# A nanobody against a plasmid maintenance system killer protein

An arginine in a short helix is the landmark of this site on a bacterial plasmid maintenance system killer protein. Its backbone forms hydrogen bonds with three residues of the starting binder, a 126-residue nanobody. Every structure and change in binding described here is a computational prediction, and none has been measured.

Target sequence: MIKSFADRDTERLFMGRKSRAIPEQARRRAQVKLAQLNRVESVEELARPPGNRLHKLSGDREGQWSVSINARYRICFLFEDGDAHDVEVTDYH

Starting nanobody: EVQLVESGGGLVQAGDSLRLSCTASGRTSSISAMAWFRQAPGKEREFVSVIRLKDGSTDYADSVRGRFSISADSAKNTVYLQMNSLKPEDTAVYYCAVTSGRNSNRYRDPDGFYHWGQGTQVTVSS

Here is the predicted structure of the unmutated complex.
């Protein structure tokens, strides 16, 4: 389950509210991916579908995982003991 | 949960200095940045300054650059705002905020932060 968010914009997006974390036309796709993240019991379940492009991050985000929303936006999160923490919808940089 | 307590506000004259502080408690280990925002009566909350805790890098609103200085004491989970050469236009409630987000492009937006303090009043008389 999702236990915490990195910022208020990501929390609003998960709750089905207006958010500046992502453009409106990608909002629905982001919400589908967040709902999946909230349901999984292991991070490996996020490897399906392959379009999630699940992988571990390095550098400044070491310890985090990434799930793709689209070509520009992703979900970054920590995953520990079946729970997601510090869930962040952000662009690629 | 994270709780933030601001202090150091007050009534001063133009040209004076004040130092604000904000202490974070609770689940602080994931905090990536701490910031100050301010809100004057009838205006929207605006960015003042931010410090990224990993490397100490800082950013400032143009209106305060050169007069205000942000610093952090990570051992105390505390951020400071040194405000010099205060002007009546600096009159506002000053809010401390924290984020665990790692995208610094979001650090000027209030919605890029998650936990907020209750605010401390700064009043600068002419």
């Amino acid at each position: 389950m999702i236990k915490s968010f990195a910022d208020r914009d990501t929390e609003r997006l998960f709750m089905g509210r207006k958010s500046r974390a992502i453009p409106e036309q990608a909002r629905r796709r982001a919400q589908v991916k967040l709902a999946q993240l909230n349901r999984v019991e292991s991070v490996e379940e996020l490897a399906r579908p392959p379009g999630n492009r699940l992988h571990k991050l390095s550098g400044d985000r070491e310890g985090q995982w990434s799930v793709s929303i689209n070509a520009r936006y992703r979900i970054c999160f920590l995953f520990e003991d079946g729970d997601a923490h510090d869930v962040e919808v952000t662009d690629y940089h | 949960e994270v709780q933030l307590v601001e202090s150091g506000g007050g009534l001063v004259q133009a040209g004076d200095s004040l130092r604000l502080s904000c202490t974070a408690s609770g689940r602080t280990s994931s905090i990536s940045a701490m910031a100050w925002f301010r809100q004057a009566p009838g205006k929207e909350r605006e960015f003042v300054s931010v410090i990224r805790l990993k490397d100490g890098s800082t950013d400032y609103a143009d209106s305060v650059r050169g007069r205000f200085s942000i610093s952090a004491d990570s051992a105390k989970n505390t951020v400071y705002l040194q405000m010099n050469s205060l002007k009546p236009e600096d009159t506002a409630v000053y809010y401390c905020a924290v984020t665990s987000g790692r995208n610094s492009n979001r650090y000027r937006d209030p919605d890029g932060f998650y936990h907020w303090g209750q605010g401390t009043q700064v009043t600068v008389s002419s």

Numbering runs sequentially along each chain, without an antibody numbering scheme. The landmark is the target's R8, and the site extends from its helix and the preceding loop to strand residues E88, T90 and D91. The nanobody engages mainly through CDR3, its third binding loop. Each mutant is made from the current lead, the best design so far, and compared with it.

## 1. R102K

R102K is computed to leave binding about the same. In CDR3, lysine preserves the arginine's packing against the target's R61 and its backbone hydrogen bond to E88, and adds contact with D60. Elsewhere, the nanobody's R27 gains a salt bridge to the target's E80, while its N103 loses three hydrogen bonds. Gains and losses may offset each other, and the starting design remains the current lead.

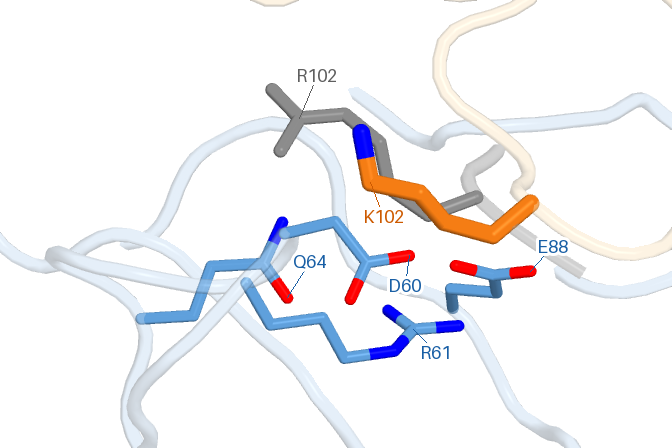
R102K near the target's D60, R61 and E88, with the old side chain gray, the new one orange and target residues blue. The close-ups each come from a single predicted structure, whose polar contacts are dashed; the text follows the consensus of the predictions, so the two can differ.

## 2. F113P

F113P is predicted to impair binding severely. The CDR3 phenylalanine shares a backbone hydrogen bond with the target's R8, whereas the mutant has no reliable binding pose. Proline lacks an amide hydrogen and restricts the backbone, either of which could disrupt this pairing. F113 stays.

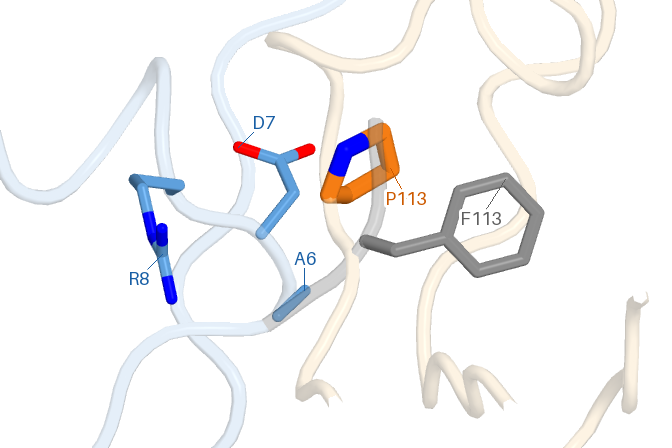
F113P laid onto the earlier design's pose, beside the target's A6, D7 and R8.

## 3. S30R

The S30R mutant is expected to be a stronger binder. Serine in CDR1 only grazes the target's D86, but arginine packs against L78 and D86 and forms salt bridges with E80 and D86. Its length and positive charge appear well suited to this acidic patch. This mutant becomes the current lead.

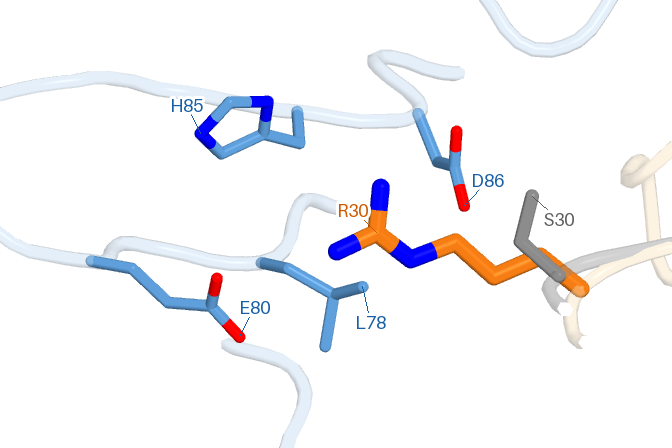
S30R with the target's L78, E80, H85 and D86.

## 4. F113V

F113V is computed to be highly unfavorable. Where phenylalanine supports a backbone bond to the target's R8, valine yields no dependable model of the complex. A short side chain branched close to the backbone may hold CDR3 in shape less well. The change is discarded.

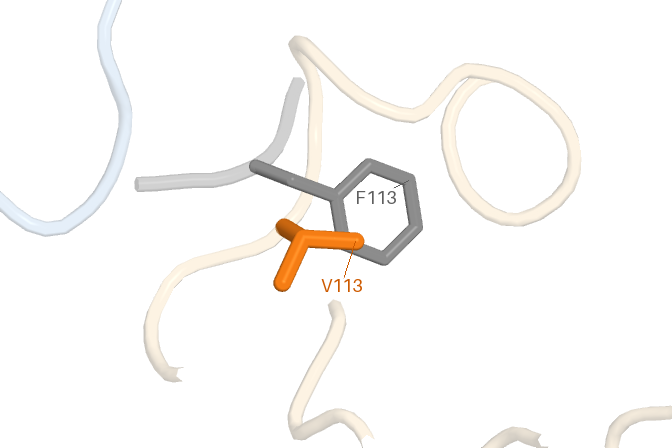
F113V, with no target residue close enough to be drawn.

## 5. R106N

With R106N, the nanobody is expected to be a much weaker binder. The CDR3 arginine forms a salt bridge with the target's D9, despite lying near the positive R20. Asparagine makes no lasting contact, and the nanobody's N103 loses its backbone bond to E88. Reach and charge toward D9 probably both matter, so R106 is retained.

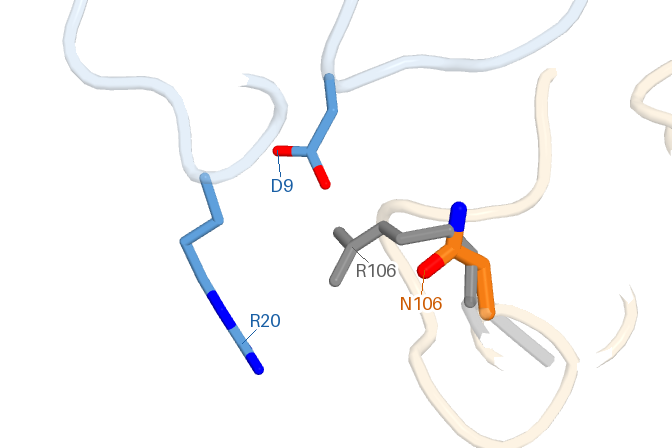
R106N with the target's D9 and R20.

## 6. N103H

N103H is predicted to impair binding. Asparagine in CDR3 bonds to the target's T90 and, through its backbone, to E88; histidine exchanges these for a bond to D7. The nanobody's R30 also loses both salt bridges, and new contacts from its R27 and R30 apparently fail to compensate. The ring may fit poorly against the target's strand, and the change is dropped.

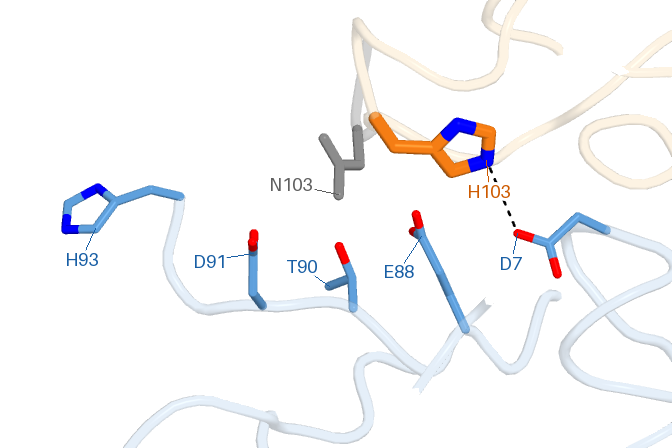
N103H with the target's D7, E88 and T90.

## 7. S100E

S100E is computed to be strongly unfavorable. The CDR3 serine packs against the target's A6 and pairs with its backbone. Glutamate keeps the packing but loses the bond and brings a negative charge beside D86, so repulsion is a likely cause. The nanobody's R30 also loses contact with the target's L78 and its salt bridge to E80. S100 stays.

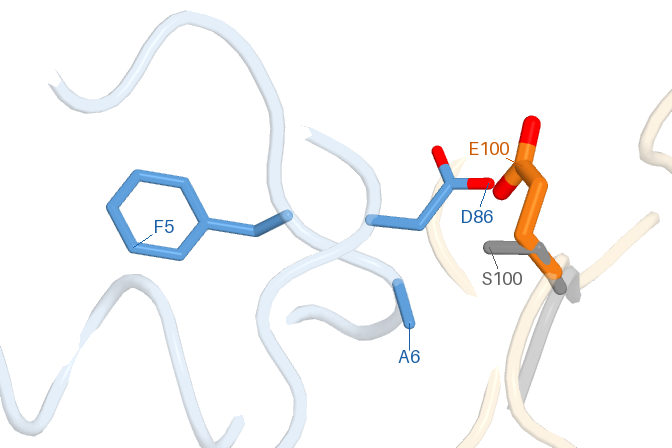
S100E with the target's F5, A6 and D86.

## 8. N103Y

N103Y is expected to give a far weaker binder. Tyrosine forfeits asparagine's bonds to the target's E88 and T90 and only brushes R61, E88 and H93. The nanobody's R30 again loses its salt bridges. Together with the histidine result, this suggests that a ring is too bulky here. N103 is kept.

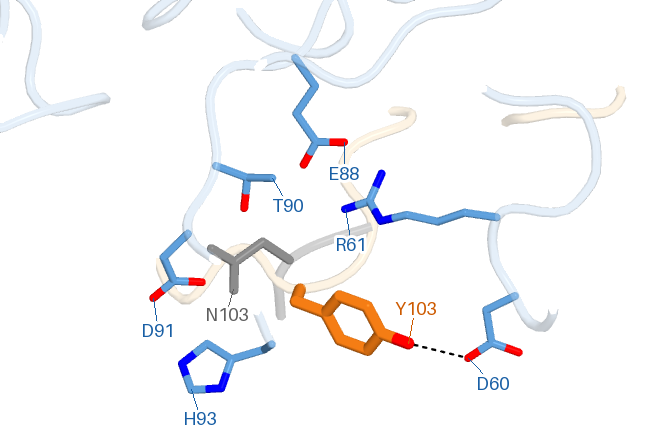
N103Y with the target's R61, E88, T90 and H93.

## 9. F113S

F113S is predicted to impair binding greatly. The backbone pairing of F113 with the target's R8 gives way to a complex that cannot be modelled with confidence. Small, polar serine may lack the bulk needed to support the loop. The current lead is unchanged.

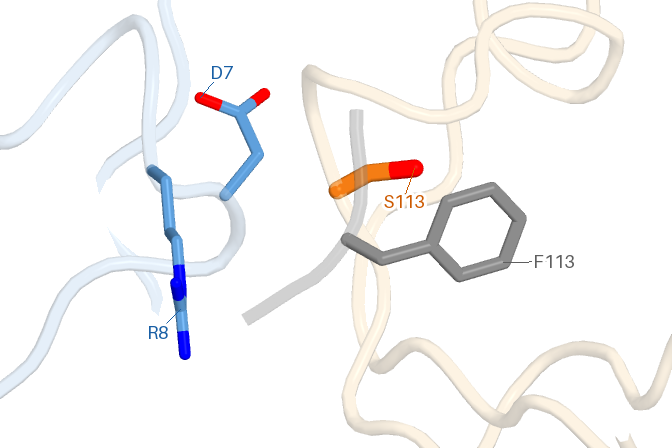
F113S beside the target's D7 and R8.

## 10. S100M

S100M is expected to bind about as well as the current lead. Methionine preserves serine's backbone bond and packing with the target's A6 and also reaches D86, without adding charge. Elsewhere, the nanobody's R30 loses its salt bridge to E80, and its D111 no longer packs against D9. The extra bulk seems tolerated, but it is not adopted.

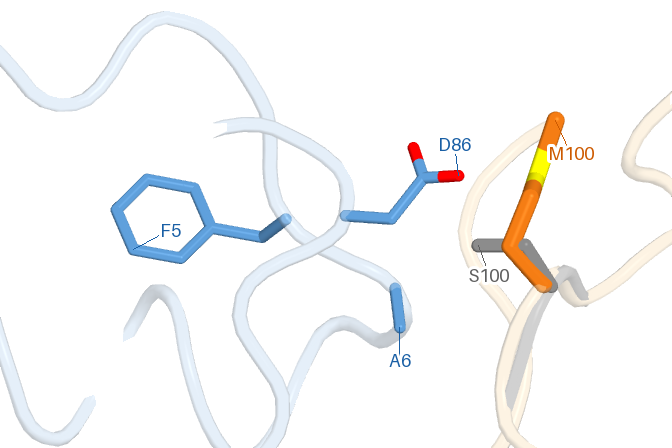
S100M with the target's F5, A6 and D86.

## 11. G101E

G101E is computed to be very unfavorable. The CDR3 glycine lightly touches the target's A6 and E88, and with glutamate no convincing pose emerges. The new side chain could crowd the site, repel E88 or prevent a backbone shape that needs glycine; one mutant cannot separate these causes. G101 remains.

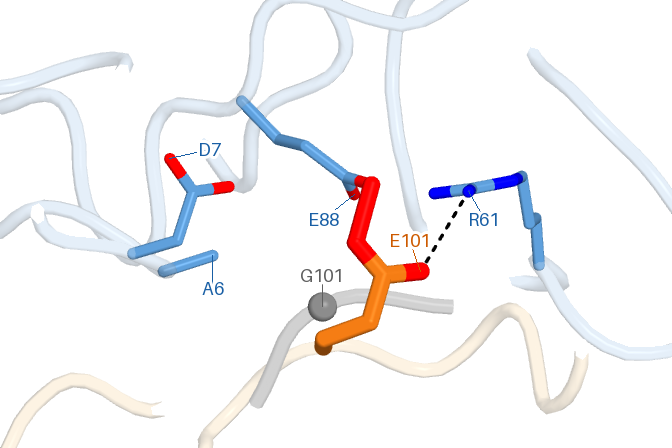
G101E with the target's A6, D7, R61 and E88.

## 12. F113M

F113M is predicted to improve binding. Methionine makes the same backbone bond to the target's R8 as phenylalanine, so the contacts do not explain the gain. Its long, flexible, nonpolar side chain may support CDR3 better. The current lead now carries S30R and F113M.

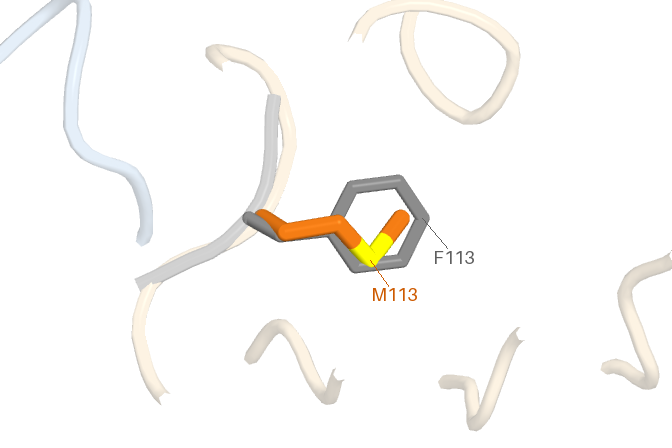
F113M, with no target residue near enough to appear.

## 13. M113K

The M113K mutant is expected to be a much weaker binder. Methionine allows backbone pairing with the target's R8, but lysine leaves no trustworthy pose. The two are similar in length, which points to charge as the problem. All the variants at this position fit a preference for a large nonpolar residue, and M113 stays.

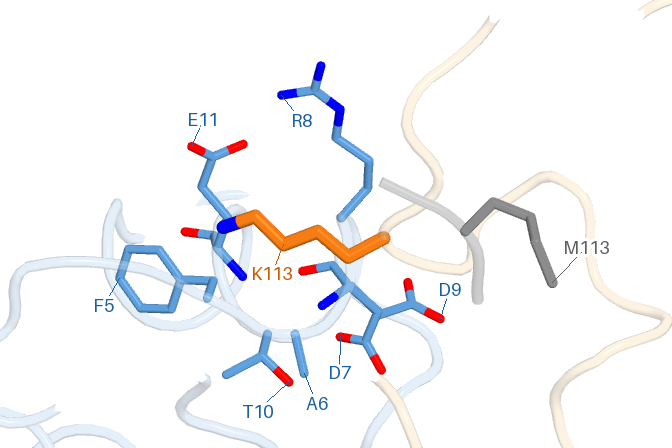
M113K laid onto the earlier design's pose, near the target's D7, R8 and D9.

## 14. N103D

N103D is computed to be roughly neutral. Aspartate keeps asparagine's bonds to the target's E88 and T90 but loses the one to D91, while the nanobody's R102 gains packing against Q64. Since both rings fare worse, a compact polar shape seems more important here than neutrality. The current lead keeps N103.

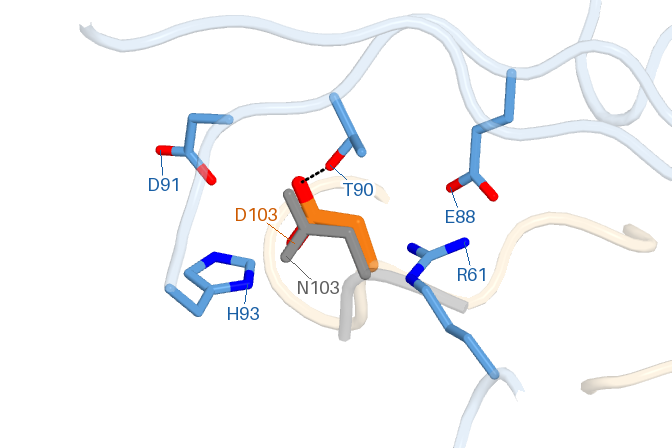
N103D with the target's E88, T90 and D91.

## 15. Y114K

Y114K is predicted to impair binding. The CDR3 tyrosine packs against the target's D7, R8 and E11, and hydrogen-bonds to E11 and, through its own backbone, to R8. Lysine packs against only F5 and A6. A flexible chain seems a poor substitute for the broad ring and its hydroxyl, and the change is set aside.

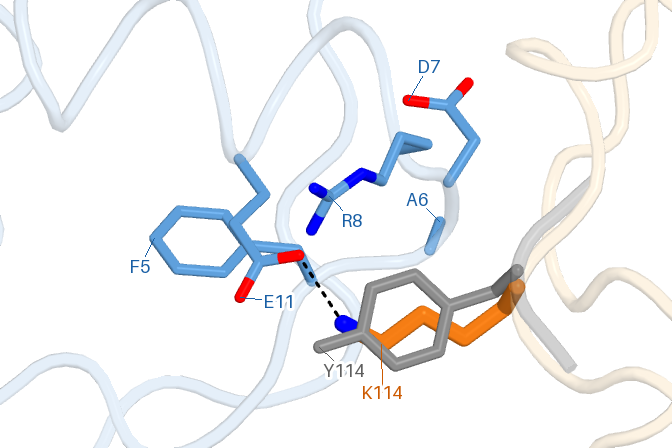
Y114K with the target's F5, A6, D7, R8 and E11.

## 16. K54Y

K54Y is computed to be markedly unfavorable. The CDR2 lysine has only slight contact with the target's G59 and D60 in the current lead, and tyrosine has no consistent contact. So small a difference hardly explains the result. Lost attraction to D60, the lysine's salt-bridge partner in the starting design, may contribute. K54 is retained.

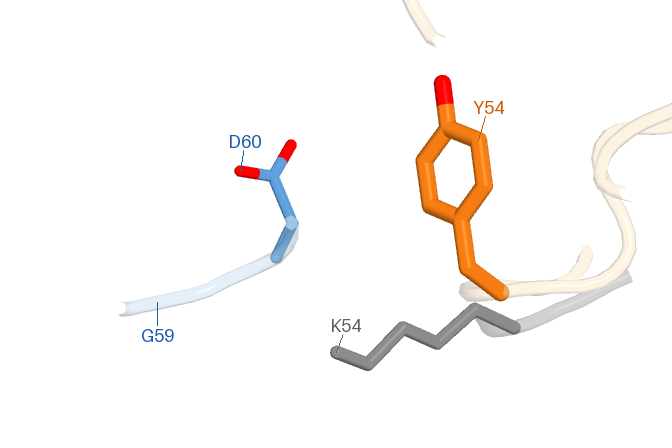
K54Y with the target's G59 and D60.

## 17. Y114S

Y114S is expected to yield a weaker binder. Serine merely skims the target's F5 through R8, losing tyrosine's packing and its bonds to R8 and E11. The nanobody's S100 also trades packing against A6 for a bond to D86. A hydroxyl without the ring's reach and surface appears insufficient, so Y114 stays.

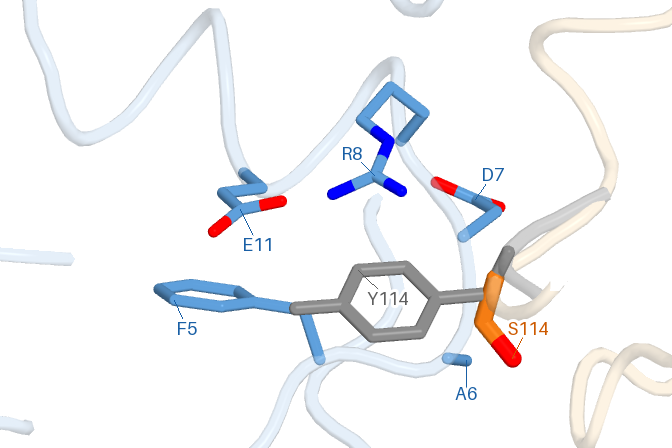
Y114S with the target's F5, A6, D7, R8 and E11.

## 18. D111G

D111G is computed to be favorable. The CDR3 aspartate forms a salt bridge with the target's R12 but also presses against the like-charged D9. Glycine removes both interactions and keeps the backbone bonds to R8 and D9. The nanobody's R106 gains packing against R20, while its S100 loses packing against D86. Relief of repulsion plausibly outweighs the lost salt bridge, and D111G joins the current lead.

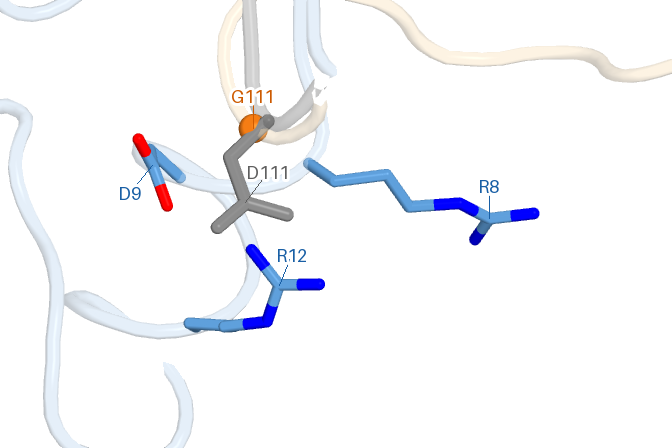
D111G with the target's R8, D9 and R12.

## 19. S100L

S100L is predicted to make little difference to binding. Leucine retains serine's backbone bond and packing with the target's A6 and adds contact with D86, while the nanobody's R30 stops packing against L78. As with methionine, uncharged bulk seems acceptable without being useful. The current lead keeps S100.

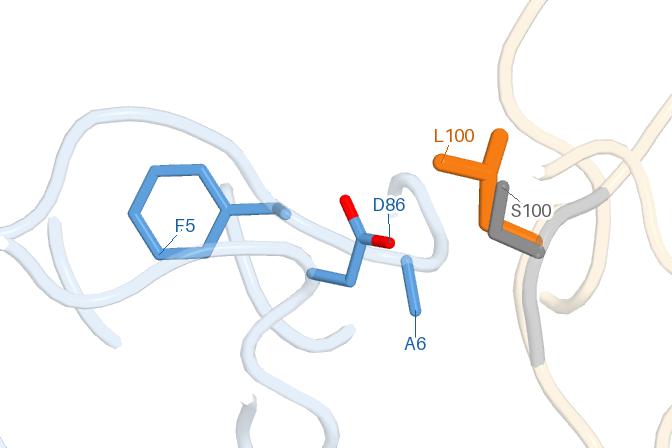
S100L with the target's F5, A6 and D86.

## The final design

The best design combines S30R, F113M and D111G. It is expected to be a much stronger binder than the starting nanobody, and its interface is modelled with confidence.

Final nanobody: EVQLVESGGGLVQAGDSLRLSCTASGRTSRISAMAWFRQAPGKEREFVSVIRLKDGSTDYADSVRGRFSISADSAKNTVYLQMNSLKPEDTAVYYCAVTSGRNSNRYRDPGGMYHWGQGTQVTVSS

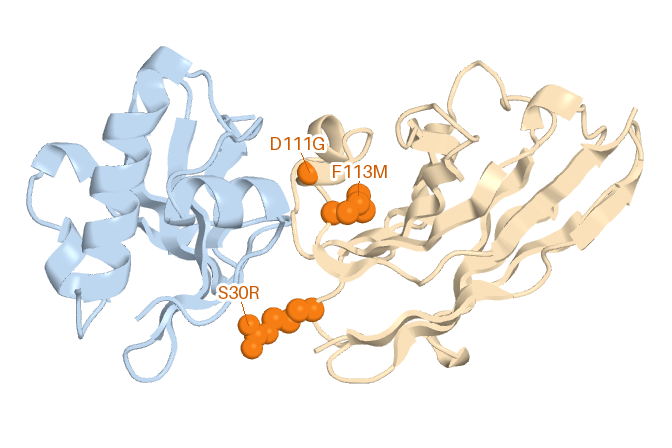
The final complex, with the target pale blue, the nanobody pale orange and the side chains that differ from the start as orange spheres.

## What this target wants from a binder

The predictions favor a CDR3 that hydrogen-bonds to the target's backbone, with the nanobody's T99 and S100 meeting A6, G111 meeting R8 and D9, and M113 meeting R8. Side chains matter even at these backbone contacts. Position 113 does best with methionine and accepts phenylalanine, while position 111 prefers glycine to aspartate. Position 100 accepts serine, methionine or leucine.

Around this core, the models favor tyrosine at 114, covering the target's F5 through R8 and E11, and a compact polar residue at 103, bonding to E88 and T90. Long, positive side chains suit the acidic groups: the nanobody's R30 pairs with D86, its R106 pairs with D9, and its K54 lies near D60. Position 102 takes either arginine or lysine.

The predictions argue against glutamate at 100 or 101, near the target's D86 and E88, and against rings at 103. They also disfavor short, charged or proline residues at 113, and the tested replacements of K54, R106 and Y114. An acidic side chain beside the target's D9 appears costly at 111, even when it forms a salt bridge of its own.